A lone glycine, in the loop just past a helix, sits amid the patch that this nanobody faces on its target, a chain from Clostridium glycerol dehydratase that may represent only one domain. Everything said here about structures and binding comes from computed predictions, not measurements.

Target sequence: MINHYLDKPAIVIYKNKDIKNVVDFDELLWGIEEENIPCRVDIKDEKSAEKLAYKAAQDSKLGIGIGIGNDNRLVITHSKLNFGETLFDVDLERDVYILRNLGSNAARIVKGVPLKKYKD

Starting nanobody: QVQLVESGGGLVQAGGSLRLSCTASGRTSSILPMAWFRQAPGKEREFLATVFWSSGSTYYMDSVKGRFTISRDKGKNTVYLQMDSLKPEDTAVYYCTAMLLTPYGESYWGQGTQVTVSS

Both chains are numbered sequentially, with no antibody numbering scheme. That glycine is the target's G112, between the helical R108 to K111 and the loop residues V113 to L115. The nanobody's T50, T97 and S107 initially hydrogen-bond to the backbone of this stretch. Target H78, K80 and L81 form one flank, and P9, I37, P38 and L62 another. All mutations are in the nanobody, each made on the running best, which at first is the starting design.

## Variant 1: position 33

P33L, in CDR1, is predicted to be deleterious. The proline rests against target V110, whereas the leucine variant cannot be placed with confidence. A longer side chain may not fit so close to the helix.

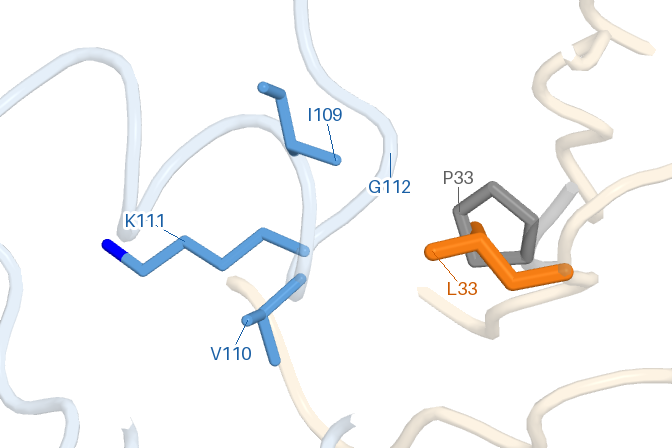
P33L beside target I109 to G112, with the old side chain gray, the new one orange and target residues blue. These views use one predicted model apiece and draw its polar contacts as dashes; a bond that most other predictions lack is treated as absent in the text.

## Variant 2: positions 32 and 50

With L32Q/T50I, predicted binding is reduced, and the pose is uncertain. In CDR1, L32 packs against target H78 and K80; in CDR2, T50 hydrogen-bonds to the backbone of target V110. Glutamine makes the first contact polar and isoleucine cannot form the second, so either could be responsible.

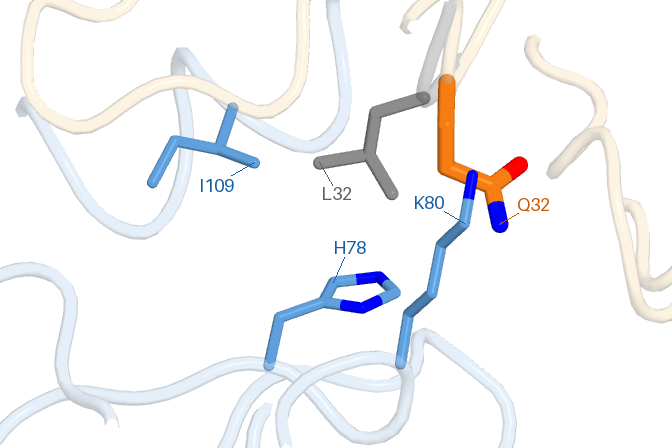
L32Q laid onto the earlier pose, near target H78, K80 and I109.

## Variant 3: position 97

T97D, at the base of CDR3, is computed to be unfavorable. Threonine hydrogen-bonds to the backbone of target K111. No reliable pose emerges, but a charged aspartate could not replace the hydroxyl as a donor to a backbone carbonyl.

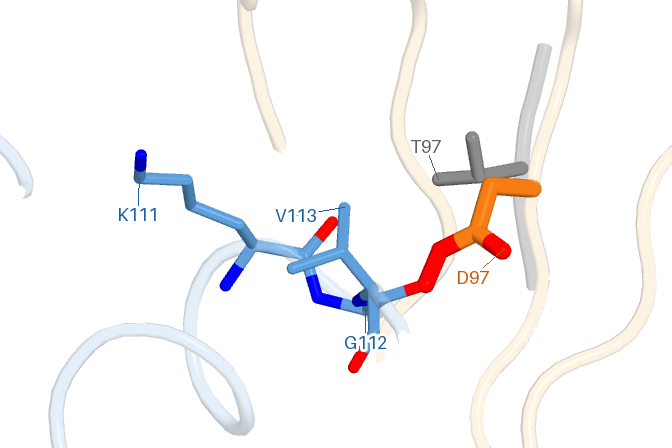
T97D with target K111, G112 and V113.

## Variant 4: position 107

The CDR3 variant S107L is expected to be a weaker binder. Serine hydrogen-bonds to the backbone of target G112 and touches V113. Leucine's placement is unresolved, though its bulk plausibly crowds this loop.

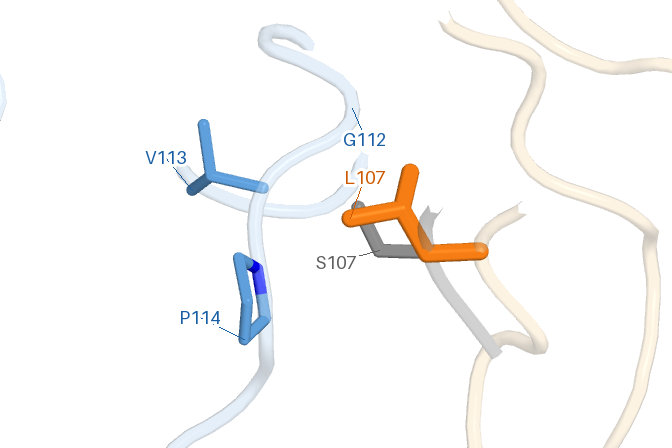
S107L with target G112, V113 and P114.

## Variant 5: position 59

Predicted affinity decreases with Y59R, in CDR2. The tyrosine lies against target P9, I37, P38 and L62, all nonpolar. Arginine yields no trustworthy model, and a flexible, charged chain is probably a poor substitute for a ring here.

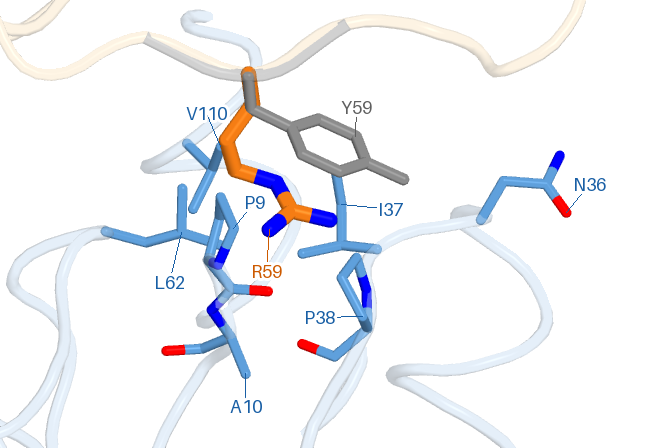
Y59R laid onto the earlier pose, near target P9, I37, P38 and L62.

## Variant 6: positions 99 and 107

M99L/S107W, both in CDR3, is predicted to be deleterious. M99 reaches across target I109, G112, V113 and L115, and S107 adjoins the same loop. Branching at 99 or a large ring at 107 could disturb that fit; with the pose in doubt, neither can be singled out.

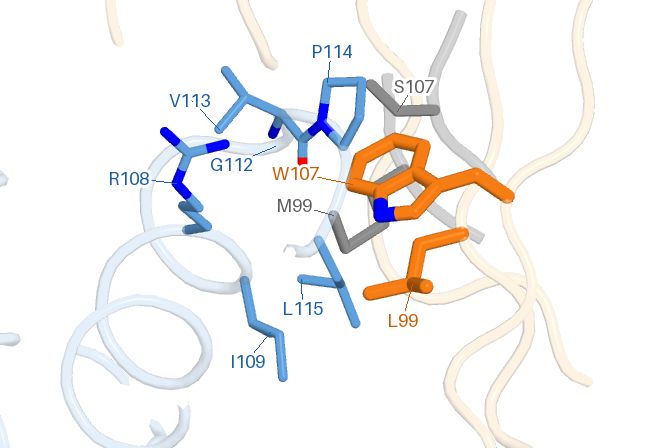
M99L/S107W with target I109 and G112 to L115.

## Variant 7: positions 33 and 107

Predicted binding is greatly improved by P33V/S107G, which becomes the running best. V33 only grazes target I109 to G112, and G107 gives up the serine's hydrogen bond, lying lightly along G112 to P114.

The gains appear nearby. The nanobody's T97 now packs against target G112 and V113, and A98 forms a backbone-to-backbone hydrogen bond with G112. Meanwhile, F52 leaves target H78 and V110, and Y59 leaves I37. CDR3 seems to settle closer to the loop, although the two mutations' contributions cannot be separated.

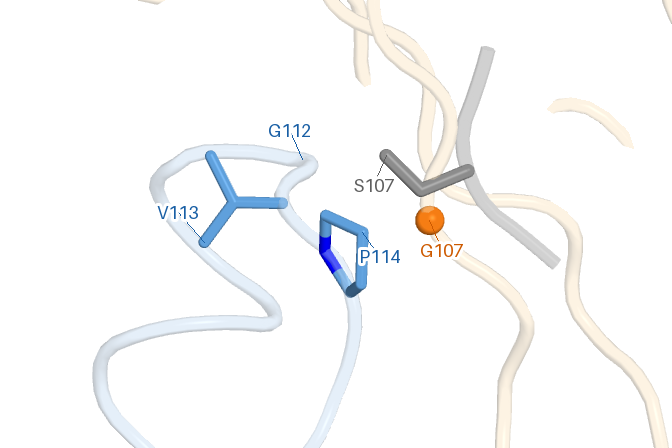
S107G with target G112, V113 and P114.

## Variant 8: positions 105 and 107

G105E/G107S, in CDR3, is computed to be strongly unfavorable. Glutamate packs against target L115, which glycine only brushed, and the restored serine touches V113. The nanobody's F52 and Y59 recover their earlier contacts, while T97 loses target G112, L32 loses K80 and F47 loses I37. This partial reversal suggests that glycine at 107 matters, but placing a charge against leucine may also be costly.

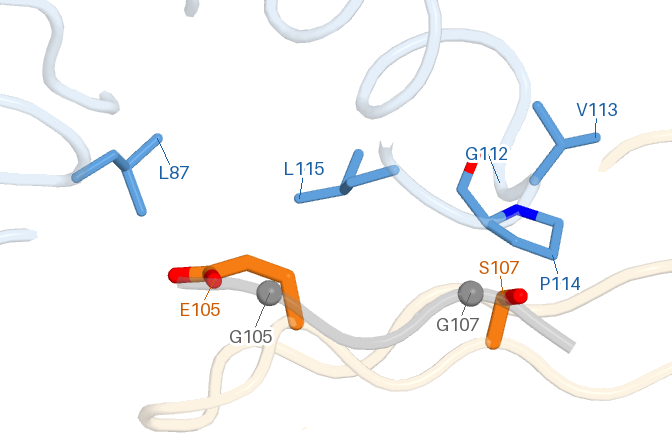
G105E/G107S with target L87 and G112 to L115.

## Variant 9: position 33

V33Y is expected to be a much weaker binder. Valine sits lightly against target I109 to G112, while tyrosine gives no dependable pose. As with leucine, the likely problem is too much bulk at the helix end.

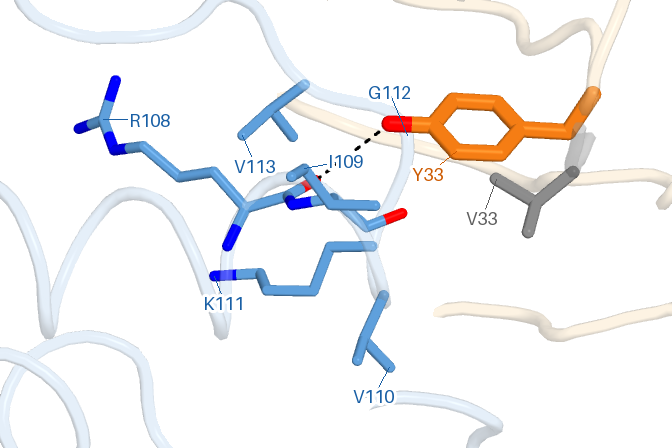
V33Y with target R108 to V113.

## Variant 10: positions 101 and 107

Predicted affinity decreases sharply with L101Y/G107P, and the complex is not confidently modelled. Before mutation, CDR3's L101 contacts target L81, and G107 skims G112 to P114. Tyrosine adds bulk and proline restricts the backbone; either might displace CDR3.

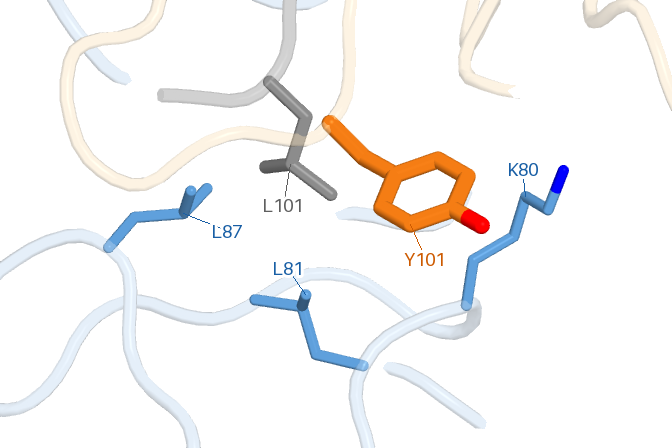
L101Y with target K80, L81 and L87.

## Variant 11: position 105

G105W is predicted to be beneficial and is carried forward. Where glycine hardly reached target L115, tryptophan packs against H78, L81, L87 and I109. Covering this largely hydrophobic patch with a broad ring apparently outweighs the loss of the nanobody's L101 contact with target L81.

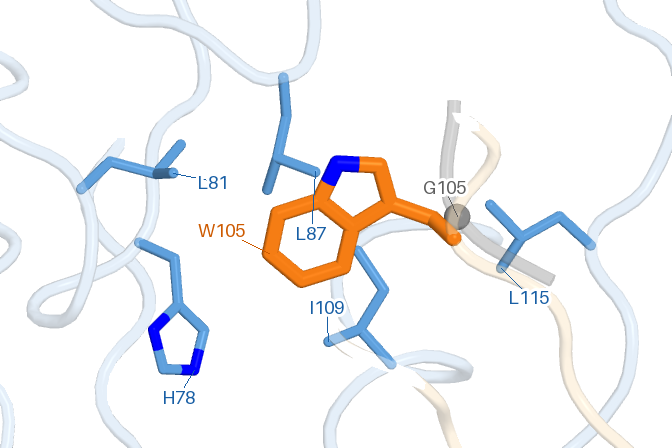
G105W with target H78, L81, L87, I109 and L115.

## Variant 12: position 54

With S54Y, in CDR2, predicted binding is reduced. Serine scarcely touches target K80, whereas tyrosine packs against it. That added contact does not explain the decline.

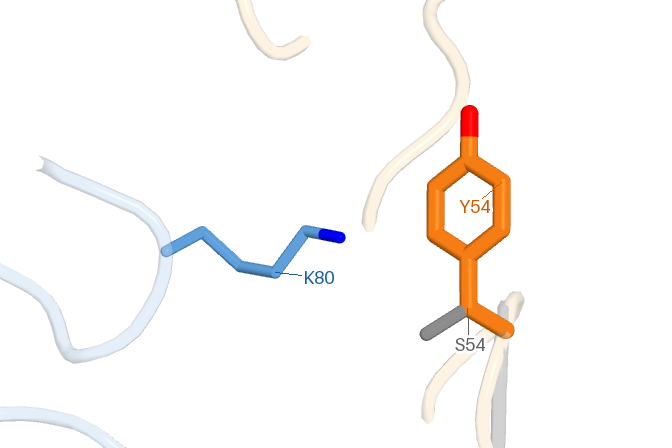
S54Y with target K80.

## Variant 13: position 98

A98N, in CDR3, is computed to be highly unfavorable. Alanine hydrogen-bonds to target G112 through its backbone, which asparagine could also do in principle. The pose is unreliable, but the larger, polar side chain may disturb the conformation that bond needs.

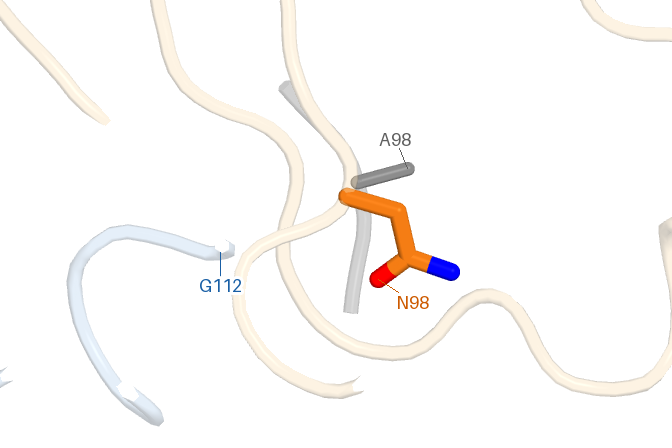
A98N laid onto the earlier pose, beside target G112.

## Variant 14: position 52

F52D, in CDR2, is predicted to be neutral and is not kept. Phenylalanine packs against target L62; aspartate only brushes K61, L62 and H78. The nanobody's V33, A35 and S57 gain contacts with target V110, K111 and K61, respectively, while Y59 loses L62, L101 loses K80 and A98 loses its hydrogen bond. These shifts may cancel, and the ring appears dispensable.

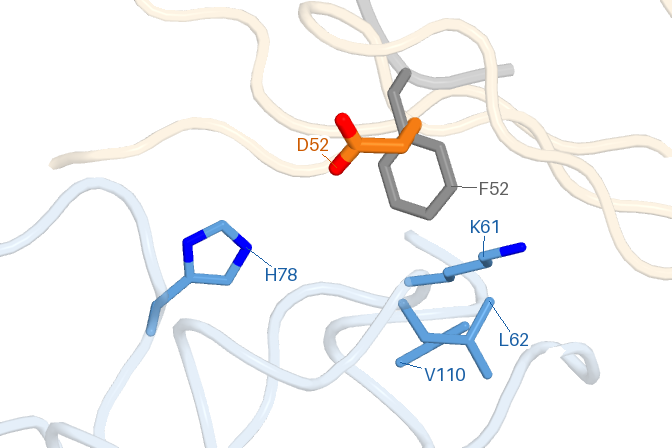
F52D with target K61, L62, H78 and V110.

## Variant 15: positions 54 and 99

S54Q/M99S is expected to be a far weaker binder. Glutamine adds packing against target K80, but serine at 99 keeps only G112 and loses the methionine's contact with I109. The nanobody's W105 also loses target H78 and picks up L115, while Y59 and L101 regain I37 and L81. Lost hydrophobic packing at 99 is a plausible cause, though Q54 may contribute.

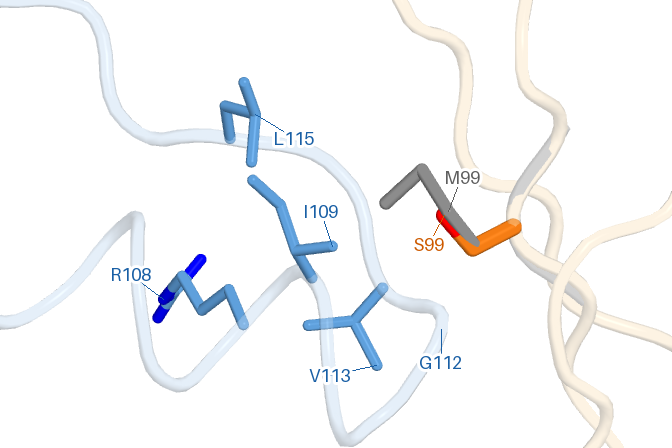
M99S with target R108, I109, G112, V113 and L115.

## Variant 16: position 32

Predicted affinity decreases markedly with L32F. Leucine contacts target H78, whereas phenylalanine meets I109 instead. The nanobody's W105 loses target L81, and L101 loses K80, suggesting that the new ring intrudes on the patch CDR3 already occupies.

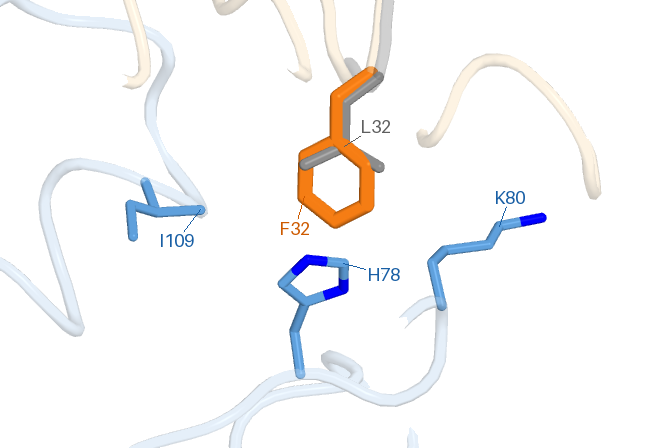
L32F with target H78, K80 and I109.

## Variant 17: position 54

S54T leaves predicted binding essentially unchanged, and serine stays. Both small hydroxyl side chains make only glancing contact with target K80, so the extra methyl seems to matter little.

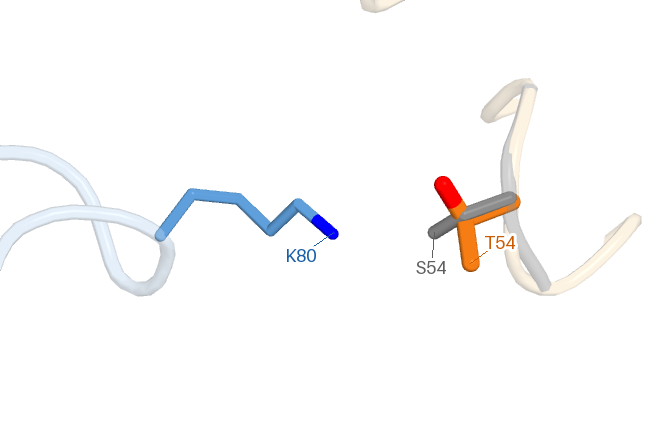
S54T with target K80.

## Variant 18: position 59

Y59W is computed to be unfavorable. Tyrosine spans target P9, P38 and L62, but tryptophan retains only P38. New contacts from the nanobody's V33, A35 and F52 to target V110, K111 and G63 apparently do not compensate. Tyrosine's shape seems to count, beyond its being aromatic.

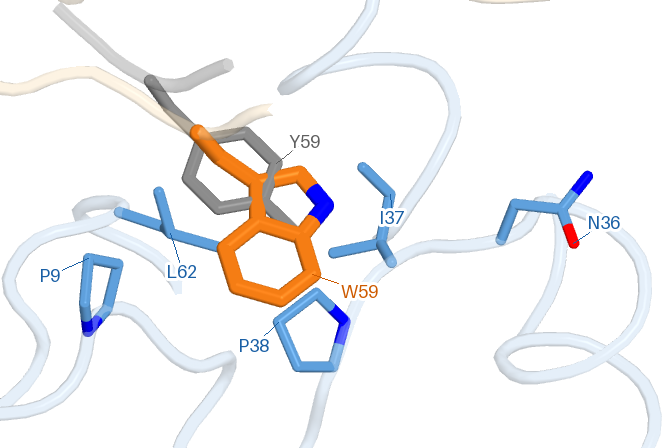
Y59W with target P9, N36, I37, P38 and L62.

## Variant 19: position 52

Predicted binding is improved by F52M, which is kept. Methionine preserves the packing against target L62. The nanobody's A35 and S57 gain target K111 and K61, and Y59 trades L62 for I37. Aspartate brought the same A35 and S57 gains, so removing the ring may let neighbors settle, with methionine also retaining a hydrophobic contact.

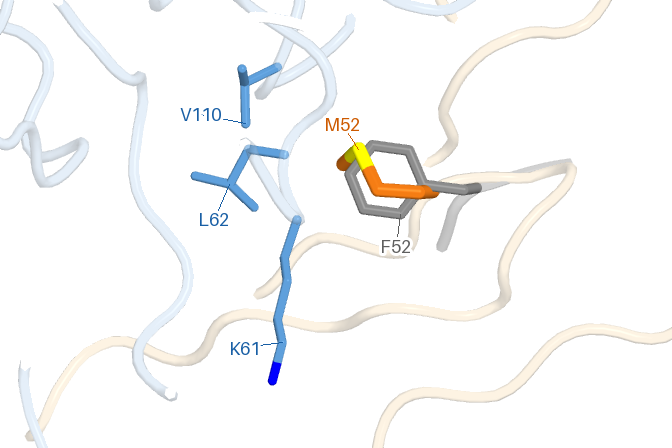
F52M with target K61, L62 and V110.

## What this target wants

The best design overall is P33V/F52M/G105W/S107G. It has a confidently modelled interface and is expected to be a much stronger binder than the starting nanobody.

Final nanobody: QVQLVESGGGLVQAGGSLRLSCTASGRTSSILVMAWFRQAPGKEREFLATVMWSSGSTYYMDSVKGRFTISRDKGKNTVYLQMDSLKPEDTAVYYCTAMLLTPYWEGYWGQGTQVTVSS

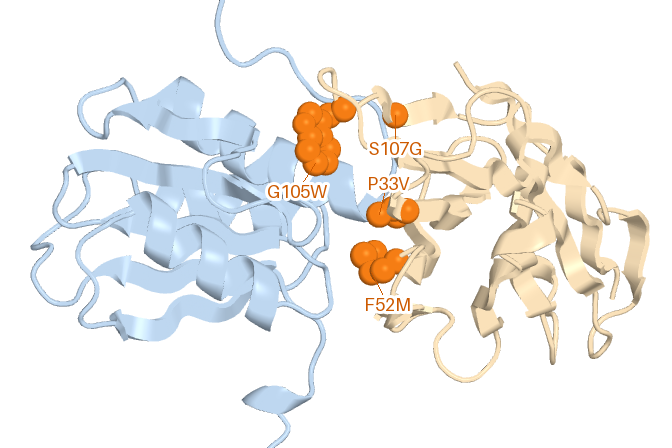
The final complex, with the target pale blue, the nanobody pale orange and side chains that differ from the start as orange spheres.

The predictions favor a close fit around target V110 to V113. The nanobody's T50 and T97 supply hydroxyls to the target backbone, and A98 pairs with G112 backbone to backbone. Compact residues suit this region, with valine at 33 and glycine at 107 favored as a pair. Framework F37, F47 and W109, never varied, pack around target K111 and V113.

On the flanks, the predictions favor hydrophobic side chains of particular shapes. Tryptophan at 105 covers target H78, L81, L87 and I109, alongside leucine at 32 and methionine at 99. Methionine at 52 meets target L62, and tyrosine at 59 covers P9, I37 and P38.

They argue against bulk at nanobody positions 33, 98 and 107, larger rings at 32 and 59, and charge at 59 or 97. Position 54 is best left small, since extra contact with target K80 brings no predicted benefit.